# A nanobody against a bacterial DUF1330 domain-containing protein

The surface this nanobody covered on its target, a bacterial DUF1330 domain-containing protein, included an acidic loop, a hydrophobic helix face, and neighbouring strands and loops bearing arginines. All structures and binding effects were computed, not measured.

Target: MSKGYWIARVDVHDADGYPAYVETAKPAFERFGANFLARGGKTDAIEGPGRARNVIIEFPSFQHAVDCYNSPEYQEAVKIRQKVADGEIVIVEGI

Starting nanobody: QVQLQESGGGLVQPGGSLRLSCAASGFTFKGYAMYWVRQAPEKGLEWVSTILPIGGRTYYKDSVKGRFTVSRDNAKNTLYLQMNSLKPEDAAQYYCARERPGGPFTIEDMYRGQGTQVTVSS

Computed backbone of the complex, before any changes:
């Protein structure tokens, strides 16, 4: 079965507030089988604008990745994240 | 290994100014957002300012906006904090910091140097 992935690019502009997002999001990631493959490591923005914090999360399937985002737990975390960070999340199916 | 070394702290009167520096080595400095955090005697670590690697966008805690300016020189692997109009509440040990990969984003878990002391008193 093909895996699902979140590809997230994030600039954290309120570092005191960001941990509350992380704690609030944690149950959703655990429930839907998130496996962090990249999380705030070295970044080199080769082409186009980049962001400072890049995250890749693997899920058991594309649907698990979608369900994680839409879960009540993660949607509460979105409210926090949007106040403390800017960025994008793209959900993709793997090969 | 990540190494960060802060300097430029000292004793100033209220309304005075200081410029902190942070020498970075052991990692690709320009590829990381850099942070200033501080620790006052009766408080935990507190975020002060962020500067992003790309575009050099900056963010500040509300209580320091307009008084502090963060900057970086990627060619010299150096982070700066210009502190103007200092208040007694700004007295703290100041650290530059970089995110630790792989973990949750918290300022307590970031790489930090030894810090540099800022004291504001008459």
């Amino acid at each position: 079965m093909s895996k699902g992935y979140w590809i997230a690019r994030v600039d954290v502009h309120d570092a005191d507030g960001y941990p509350a997002y992380v704690e609030t999001a944690k149950p959703a990631f655990e429930r839907f089988g998130a496996n962090f493959l990249a999380r705030g490591g070295k970044t080199d923005a080769i082409e186009g604008p980049g962001r400072a914090r890049n995250v890749i999360i693997e899920f058991p399937s594309f649907q698990h990745a979608v369900d994680c985002y839409n879960s009540p737990e993660y949607q509460e975390a979105v409210k926090i994240r949007q106040k403390v960070a800017d960025g994008e999340i793209v959900i993709v199916e793997g090969i | 290994q990540v190494q960060l070394q802060e300097s430029g702290g000292g004793l100033v009167q209220p309304g005075g100014s200081l410029r902190l520096s942070c020498a970075a080595s052991g990692f690709t400095f320009k590829g990381y957002a850099m942070y200033w955090v501080r620790q006052a005697p009766e408080k935990g670590l507190e975020w002060v300012s962020t500067i992003l690697p790309i575009g050099g966008r900056t963010y500040y805690k509300d209580s320091v906006k307009g008084r502090f300016t963060v900057s970086r020189d990627n060619a010299k692997n150096t982070l700066y904090l210009q502190m103007n109009s200092l208040k007694p509440e700004d007295a703290a040990q100041y650290y530059c910091a970089r995110e630790r990969p792989g973990g949750p984003f918290t300022i307590e878990d970031m790489y930090r140097g030894q810090g540099t002391q800022v004291t504001v008193s008459s």

Numbering runs sequentially along each chain, without an antibody scheme. The starting nanobody was the first lead.

## Round 1: tyrosine 59 to phenylalanine

In CDR2, Tyr59 rested against target His13. The variant's estimated affinity was close to the current lead's. Phenylalanine kept that contact, suggesting the ring sufficed.

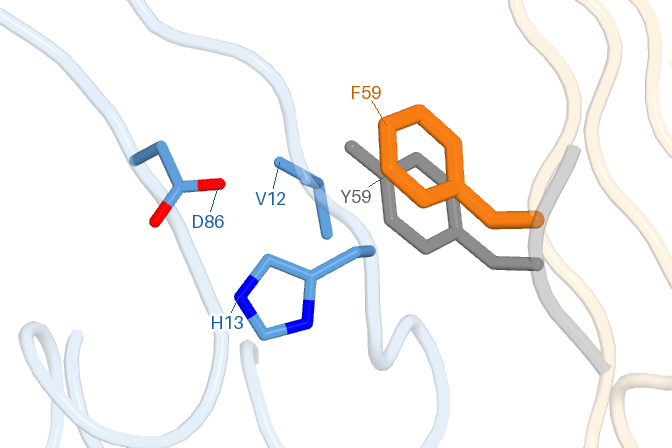
Tyrosine 59 to phenylalanine near target Val12, His13 and Asp86, with the old side chain gray, the new orange and target residues blue. The close-ups each come from a single predicted structure, whose polar contacts are dashed; the description keeps to bonds found in a majority of the models.

## Round 2: glycine 31 to aspartate, proline 104 to aspartate, threonine 106 to serine

Binder Gly31 grazed target Thr43, Pro104 grazed target Val22 and Arg39, and Thr106 met target Pro19. The modelled complex appeared about as stable as the current lead's. Asp104 formed salt bridges with target Lys26 and Arg39, but both aspartates approached target acids and CDR1 lost contacts, perhaps cancelling the gain.

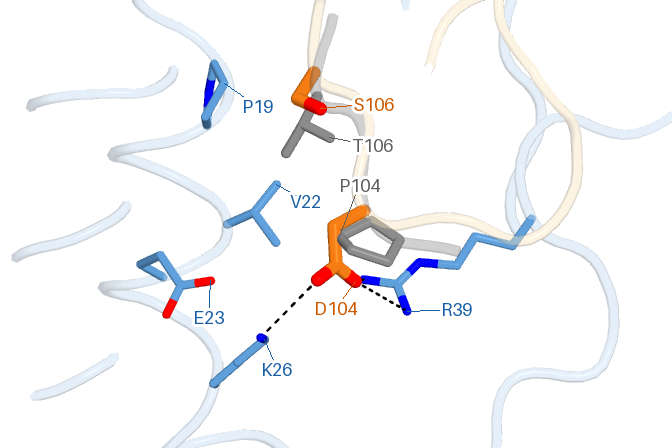
Proline 104 to aspartate and threonine 106 to serine, with target Pro19, Glu23, Lys26 and Arg39.

## Round 3: isoleucine 107 to asparagine

In CDR3, Ile107 lay against target Ala15. The change was predicted to come out level with the current lead. Asparagine hydrogen-bonded to target Asp16 instead, apparently an even trade.

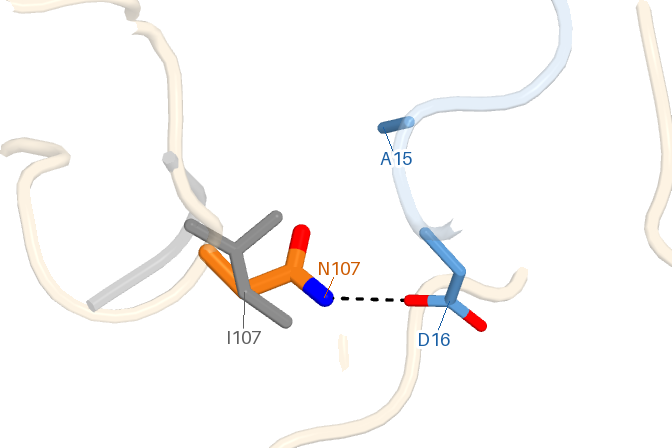
Isoleucine 107 to asparagine, with target Ala15 and Asp16.

## Round 4: glycine 31 to asparagine, glutamate 99 to proline, phenylalanine 105 to proline

Binder Gly31 was peripheral, whereas Glu99 salt-bridged target Arg53 and Phe105 nestled among target Val12, Ala15, Tyr18 and Arg53. Together, the changes reduced predicted binding. No reliable binding geometry emerged, possibly because two CDR3 anchors vanished at once.

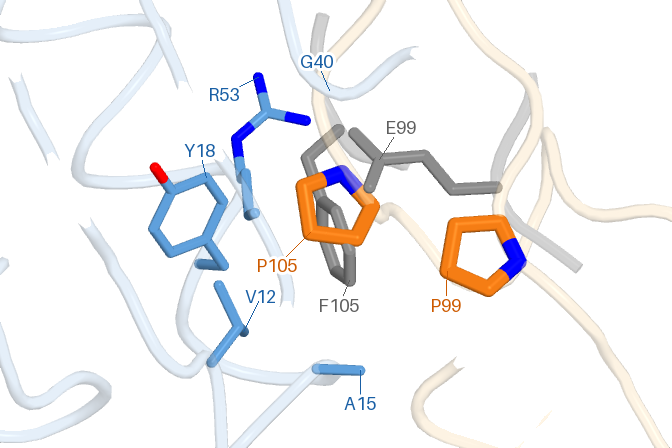
Phenylalanine 105 and glutamate 99 each to proline, with target Val12, Tyr18 and Arg53.

## Round 5: glutamate 99 to histidine, proline 104 to methionine, isoleucine 107 to tyrosine

These CDR3 residues had touched target Arg53, Val22 and Ala15 respectively, the proline only lightly. Estimated affinity was lower than the current lead's. The nanobody could not be placed confidently, leaving the cause unresolved.

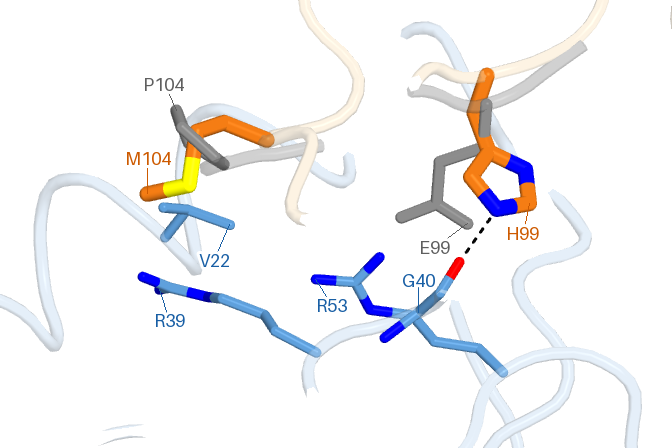
Proline 104 to methionine and glutamate 99 to histidine, with target Val22, Arg39 and Arg53.

## Round 6: phenylalanine 105 to serine

This time only the binder's ring beside target Val12, Ala15, Tyr18 and Arg53 was replaced. The modelled complex appeared less stable than the current lead's. Its geometry was uncertain, but serine was probably too small to cover this largely hydrophobic patch.

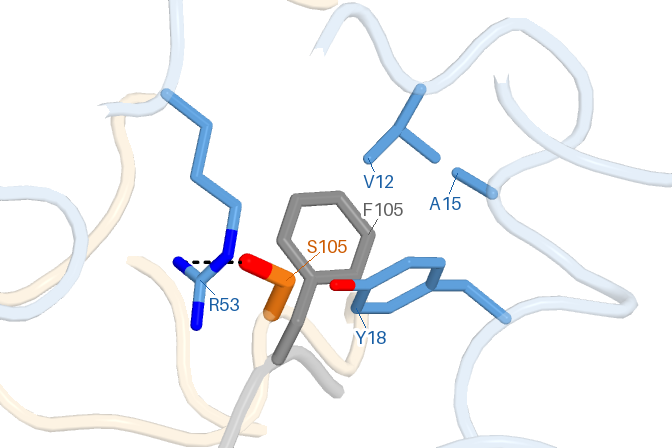
Phenylalanine 105 to serine, with target Val12, Ala15, Tyr18 and Arg53.

## Round 7: glutamate 99 to proline, glycine 103 to proline

Binder Glu99 paired with target Arg53, and Gly103's backbone hydrogen-bonded to target Arg39. The variant was expected to finish level with the current lead. Pro99 made no steady contact, but Pro103 leaned on Arg39, and binder Tyr35 and Thr50 gained hydrogen bonds to the target backbone. The salt bridge therefore seemed replaceable.

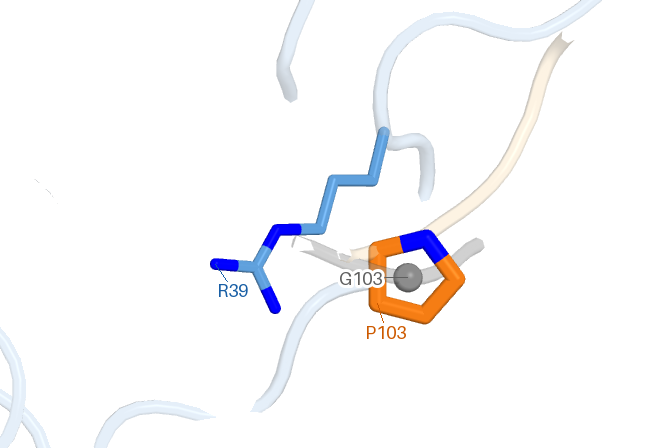
Glycine 103 to proline, with target Arg39.

## Round 8: proline 104 to tyrosine

Binder Pro104 only brushed target Val22 and Arg39. The change left predicted binding essentially unaltered. Tyrosine lay against both and target Lys26, while binder Thr28 lost target Lys42; the extra packing brought no evident benefit.

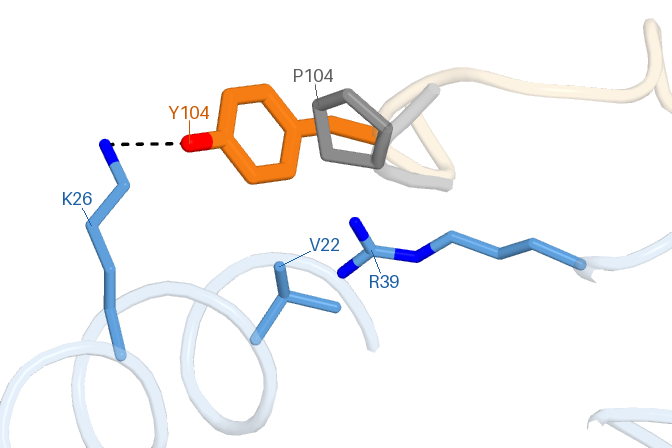
Proline 104 to tyrosine, with target Val22, Lys26 and Arg39.

## Round 9: glycine 31 to serine, tyrosine 32 to tryptophan, phenylalanine 105 to valine

Beside the peripheral Gly31, binder Tyr32 held target Gly41 and Lys42, while Phe105 covered the hydrophobic patch. Estimated affinity fell below the current lead's. No dependable structure resulted; shortening residue 105 was a plausible cause, though the CDR1 changes may have contributed.

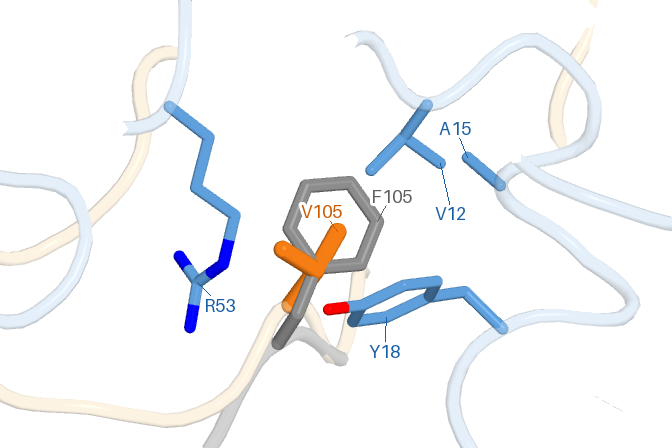
Phenylalanine 105 to valine, with target Val12, Ala15, Tyr18 and Arg53.

## Round 10: leucine 52 to tyrosine

In CDR2, Leu52 sat against target Asp11. Carrying tyrosine, the modelled complex appeared more stable, and this variant became the current lead. The ring kept Asp11 and reached target Ala52, which may explain the gain, although binder Tyr35 lost target Ala15.

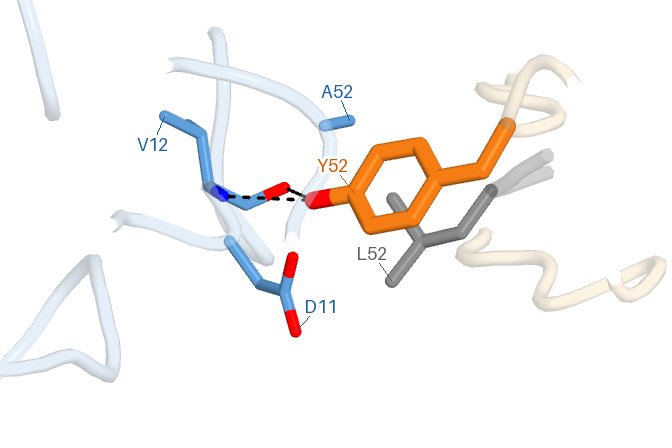
Leucine 52 to tyrosine, with target Asp11, Val12 and Ala52.

## Round 11: proline 53 to valine, phenylalanine 105 to glutamate

Binder Pro53 met target Ala52, and Phe105 still occupied its patch. The pair was predicted to come out even with the current lead. Val53 only skimmed target Thr43. Glu105 lay along target Tyr18 and Arg53 and salt-bridged target Arg39, probably compensating for the ring as serine could not.

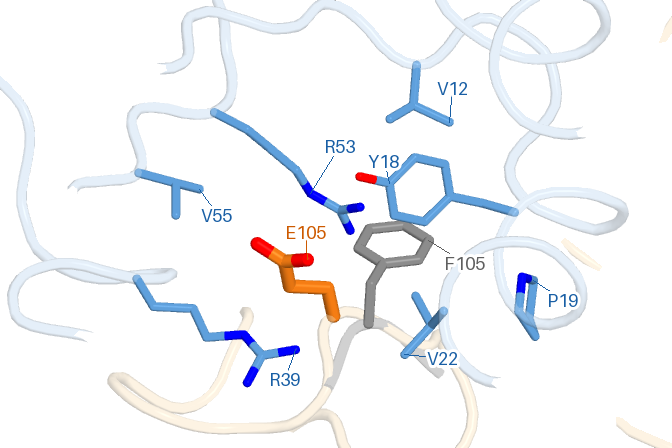
Phenylalanine 105 to glutamate, with target Tyr18, Arg39 and Arg53.

## Round 12: alanine 33 to asparagine, glycine 103 to glutamate

Binder Ala33 grazed target Ala52, and Gly103's backbone bonded to target Arg39. Together the changes greatly boosted predicted binding, and both joined Tyr52 in the current lead. The new residues only brushed those same partners, and framework Trp47 gained target Asp16. Glutamate may have suited the arginine-rich surroundings, but the contacts did not explain so large a gain.

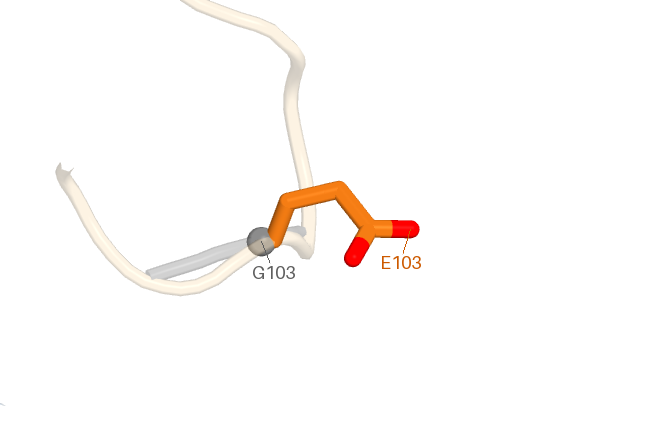
Glycine 103 to glutamate, with no target residue near enough to draw.

## Round 13: glycine 31 to asparagine, tyrosine 52 to glycine, proline 104 to tyrosine

Binder Gly31 now shared a backbone hydrogen bond with target Thr43, Tyr52 engaged target Asp11 and Ala52, and Pro104 met target Arg39. Estimated affinity stayed near the current lead's. Positions 31 and 52 lost contact, but Tyr104 added target Val22, and the CDR3 backbone gained hydrogen bonds to target Arg53, perhaps offsetting the missing ring.

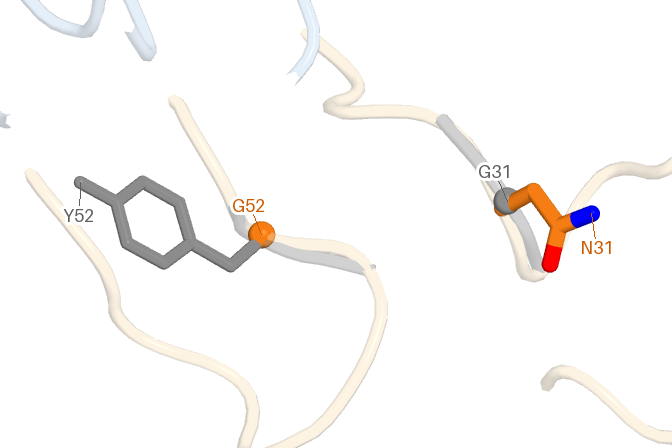
Tyrosine 52 to glycine and glycine 31 to asparagine, with the old binder overlaid on the new pose and no target residue near enough to draw.

## Round 14: asparagine 33 to tryptophan

In CDR1, Asn33 scarcely reached target Ala52. With tryptophan, the modelled complex appeared far less stable than the current lead's. Trp33 pressed against Ala52, but binder Trp47 and Tyr52 lost their packing against target His13 and Asp11 respectively, suggesting that the bulk dislodged its neighbours.

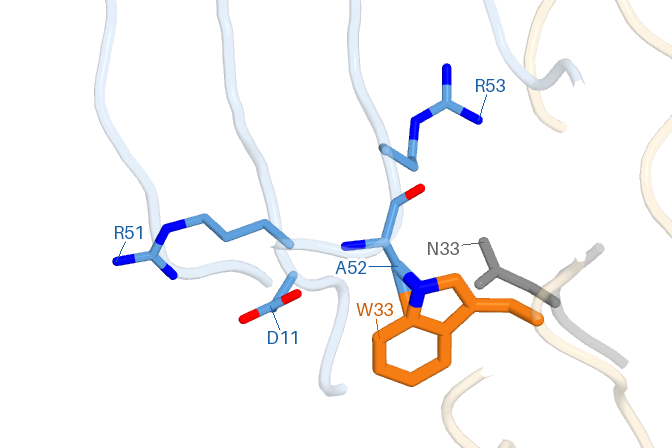
Asparagine 33 to tryptophan, with target Asp11, Arg51, Ala52 and Arg53.

## Round 15: glycine 31 to asparagine, tyrosine 52 to leucine, phenylalanine 105 to proline

Binder Gly31 held target Thr43, Tyr52 held target Asp11 and Ala52, and Phe105 contacted target Ala15, Tyr18, Pro19 and Arg53. The variant was expected to fall far behind the current lead. Its placement was unreliable. Since round 13 tolerated changes at 31 and 52, proline at 105 was the likeliest cause.

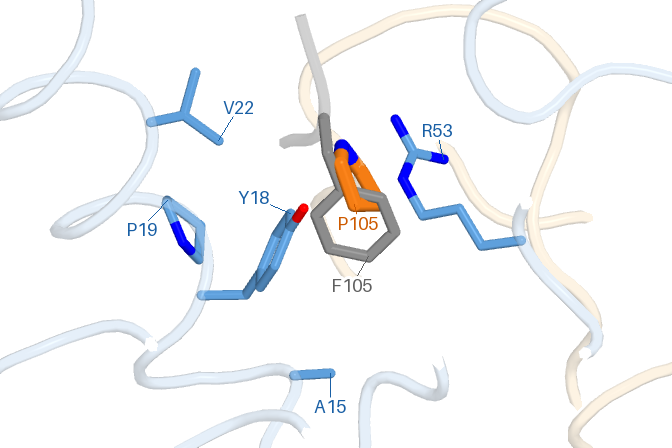
Phenylalanine 105 to proline, with target Ala15, Tyr18, Pro19 and Arg53.

## Round 16: proline 53 to arginine, proline 104 to tyrosine, isoleucine 107 to valine

Binder Pro53 skimmed target Thr43, Pro104 met target Arg39, and Ile107 met target Ala15. The combination improved predicted binding over the current lead and was kept. The new arginine hydrogen-bonded to the backbone of target Pro49 and Gly50, and binder Ile54 settled against Pro49. Tyr104 rested on target Val22, while Val107 made only glancing contact. Gripping the Pro49 loop plausibly helped, though no variant isolated the arginine.

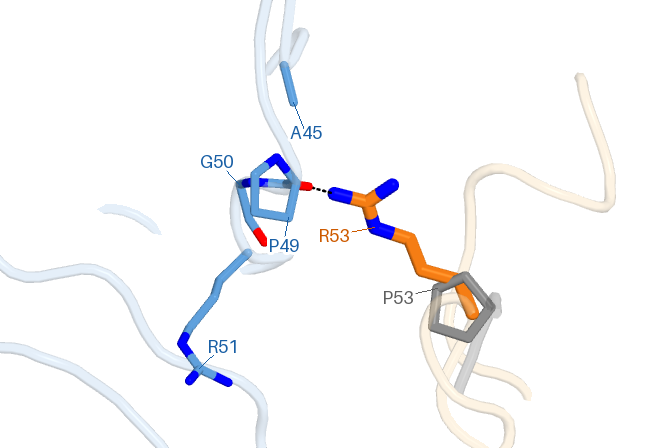
Proline 53 to arginine, with target Ala45, Pro49, Gly50 and Arg51 and the old binder overlaid on the new pose.

## The resulting design and what the target favored

The best design came from round 16, with a confidently modelled interface and predicted binding far better than the start's. It carried Asn33, Tyr52, Arg53, Glu103, Tyr104 and Val107.

Final nanobody: QVQLQESGGGLVQPGGSLRLSCAASGFTFKGYNMYWVRQAPEKGLEWVSTIYRIGGRTYYKDSVKGRFTVSRDNAKNTLYLQMNSLKPEDAAQYYCARERPGEYFTVEDMYRGQGTQVTVSS

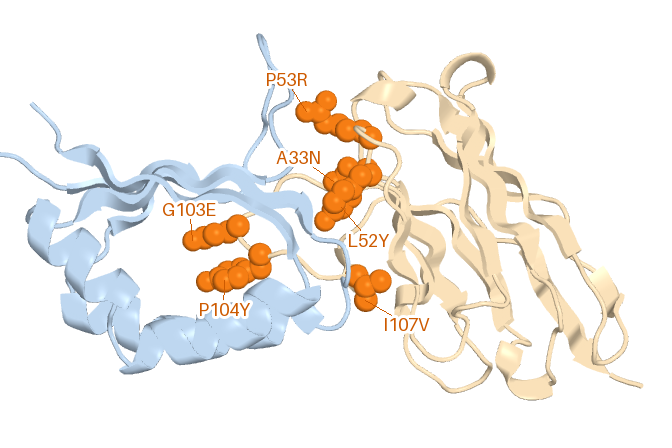
The final complex, with the target pale blue, the binder pale orange and changed side chains as orange spheres.

Along target Asp11 to Asp16, the predictions favored a binder face of aromatic and hydrogen-bonding residues: Tyr35, Trp47, Thr50, Tyr59 and Tyr52, which beat leucine but was not indispensable. They also favored asparagine at binder position 33 together with glutamate at 103 and, alongside Tyr104 and Val107, an arginine at 53 reaching the target's loop backbone.

In CDR3, Glu99 and the backbone engaged target Arg53, while 104 and 107 accepted varied side chains. Position 105 did best with phenylalanine against the hydrophobic patch, or possibly glutamate reaching target Arg39. The predictions argued against serine there, probably valine and proline too, and strongly against a bulky tryptophan at 33.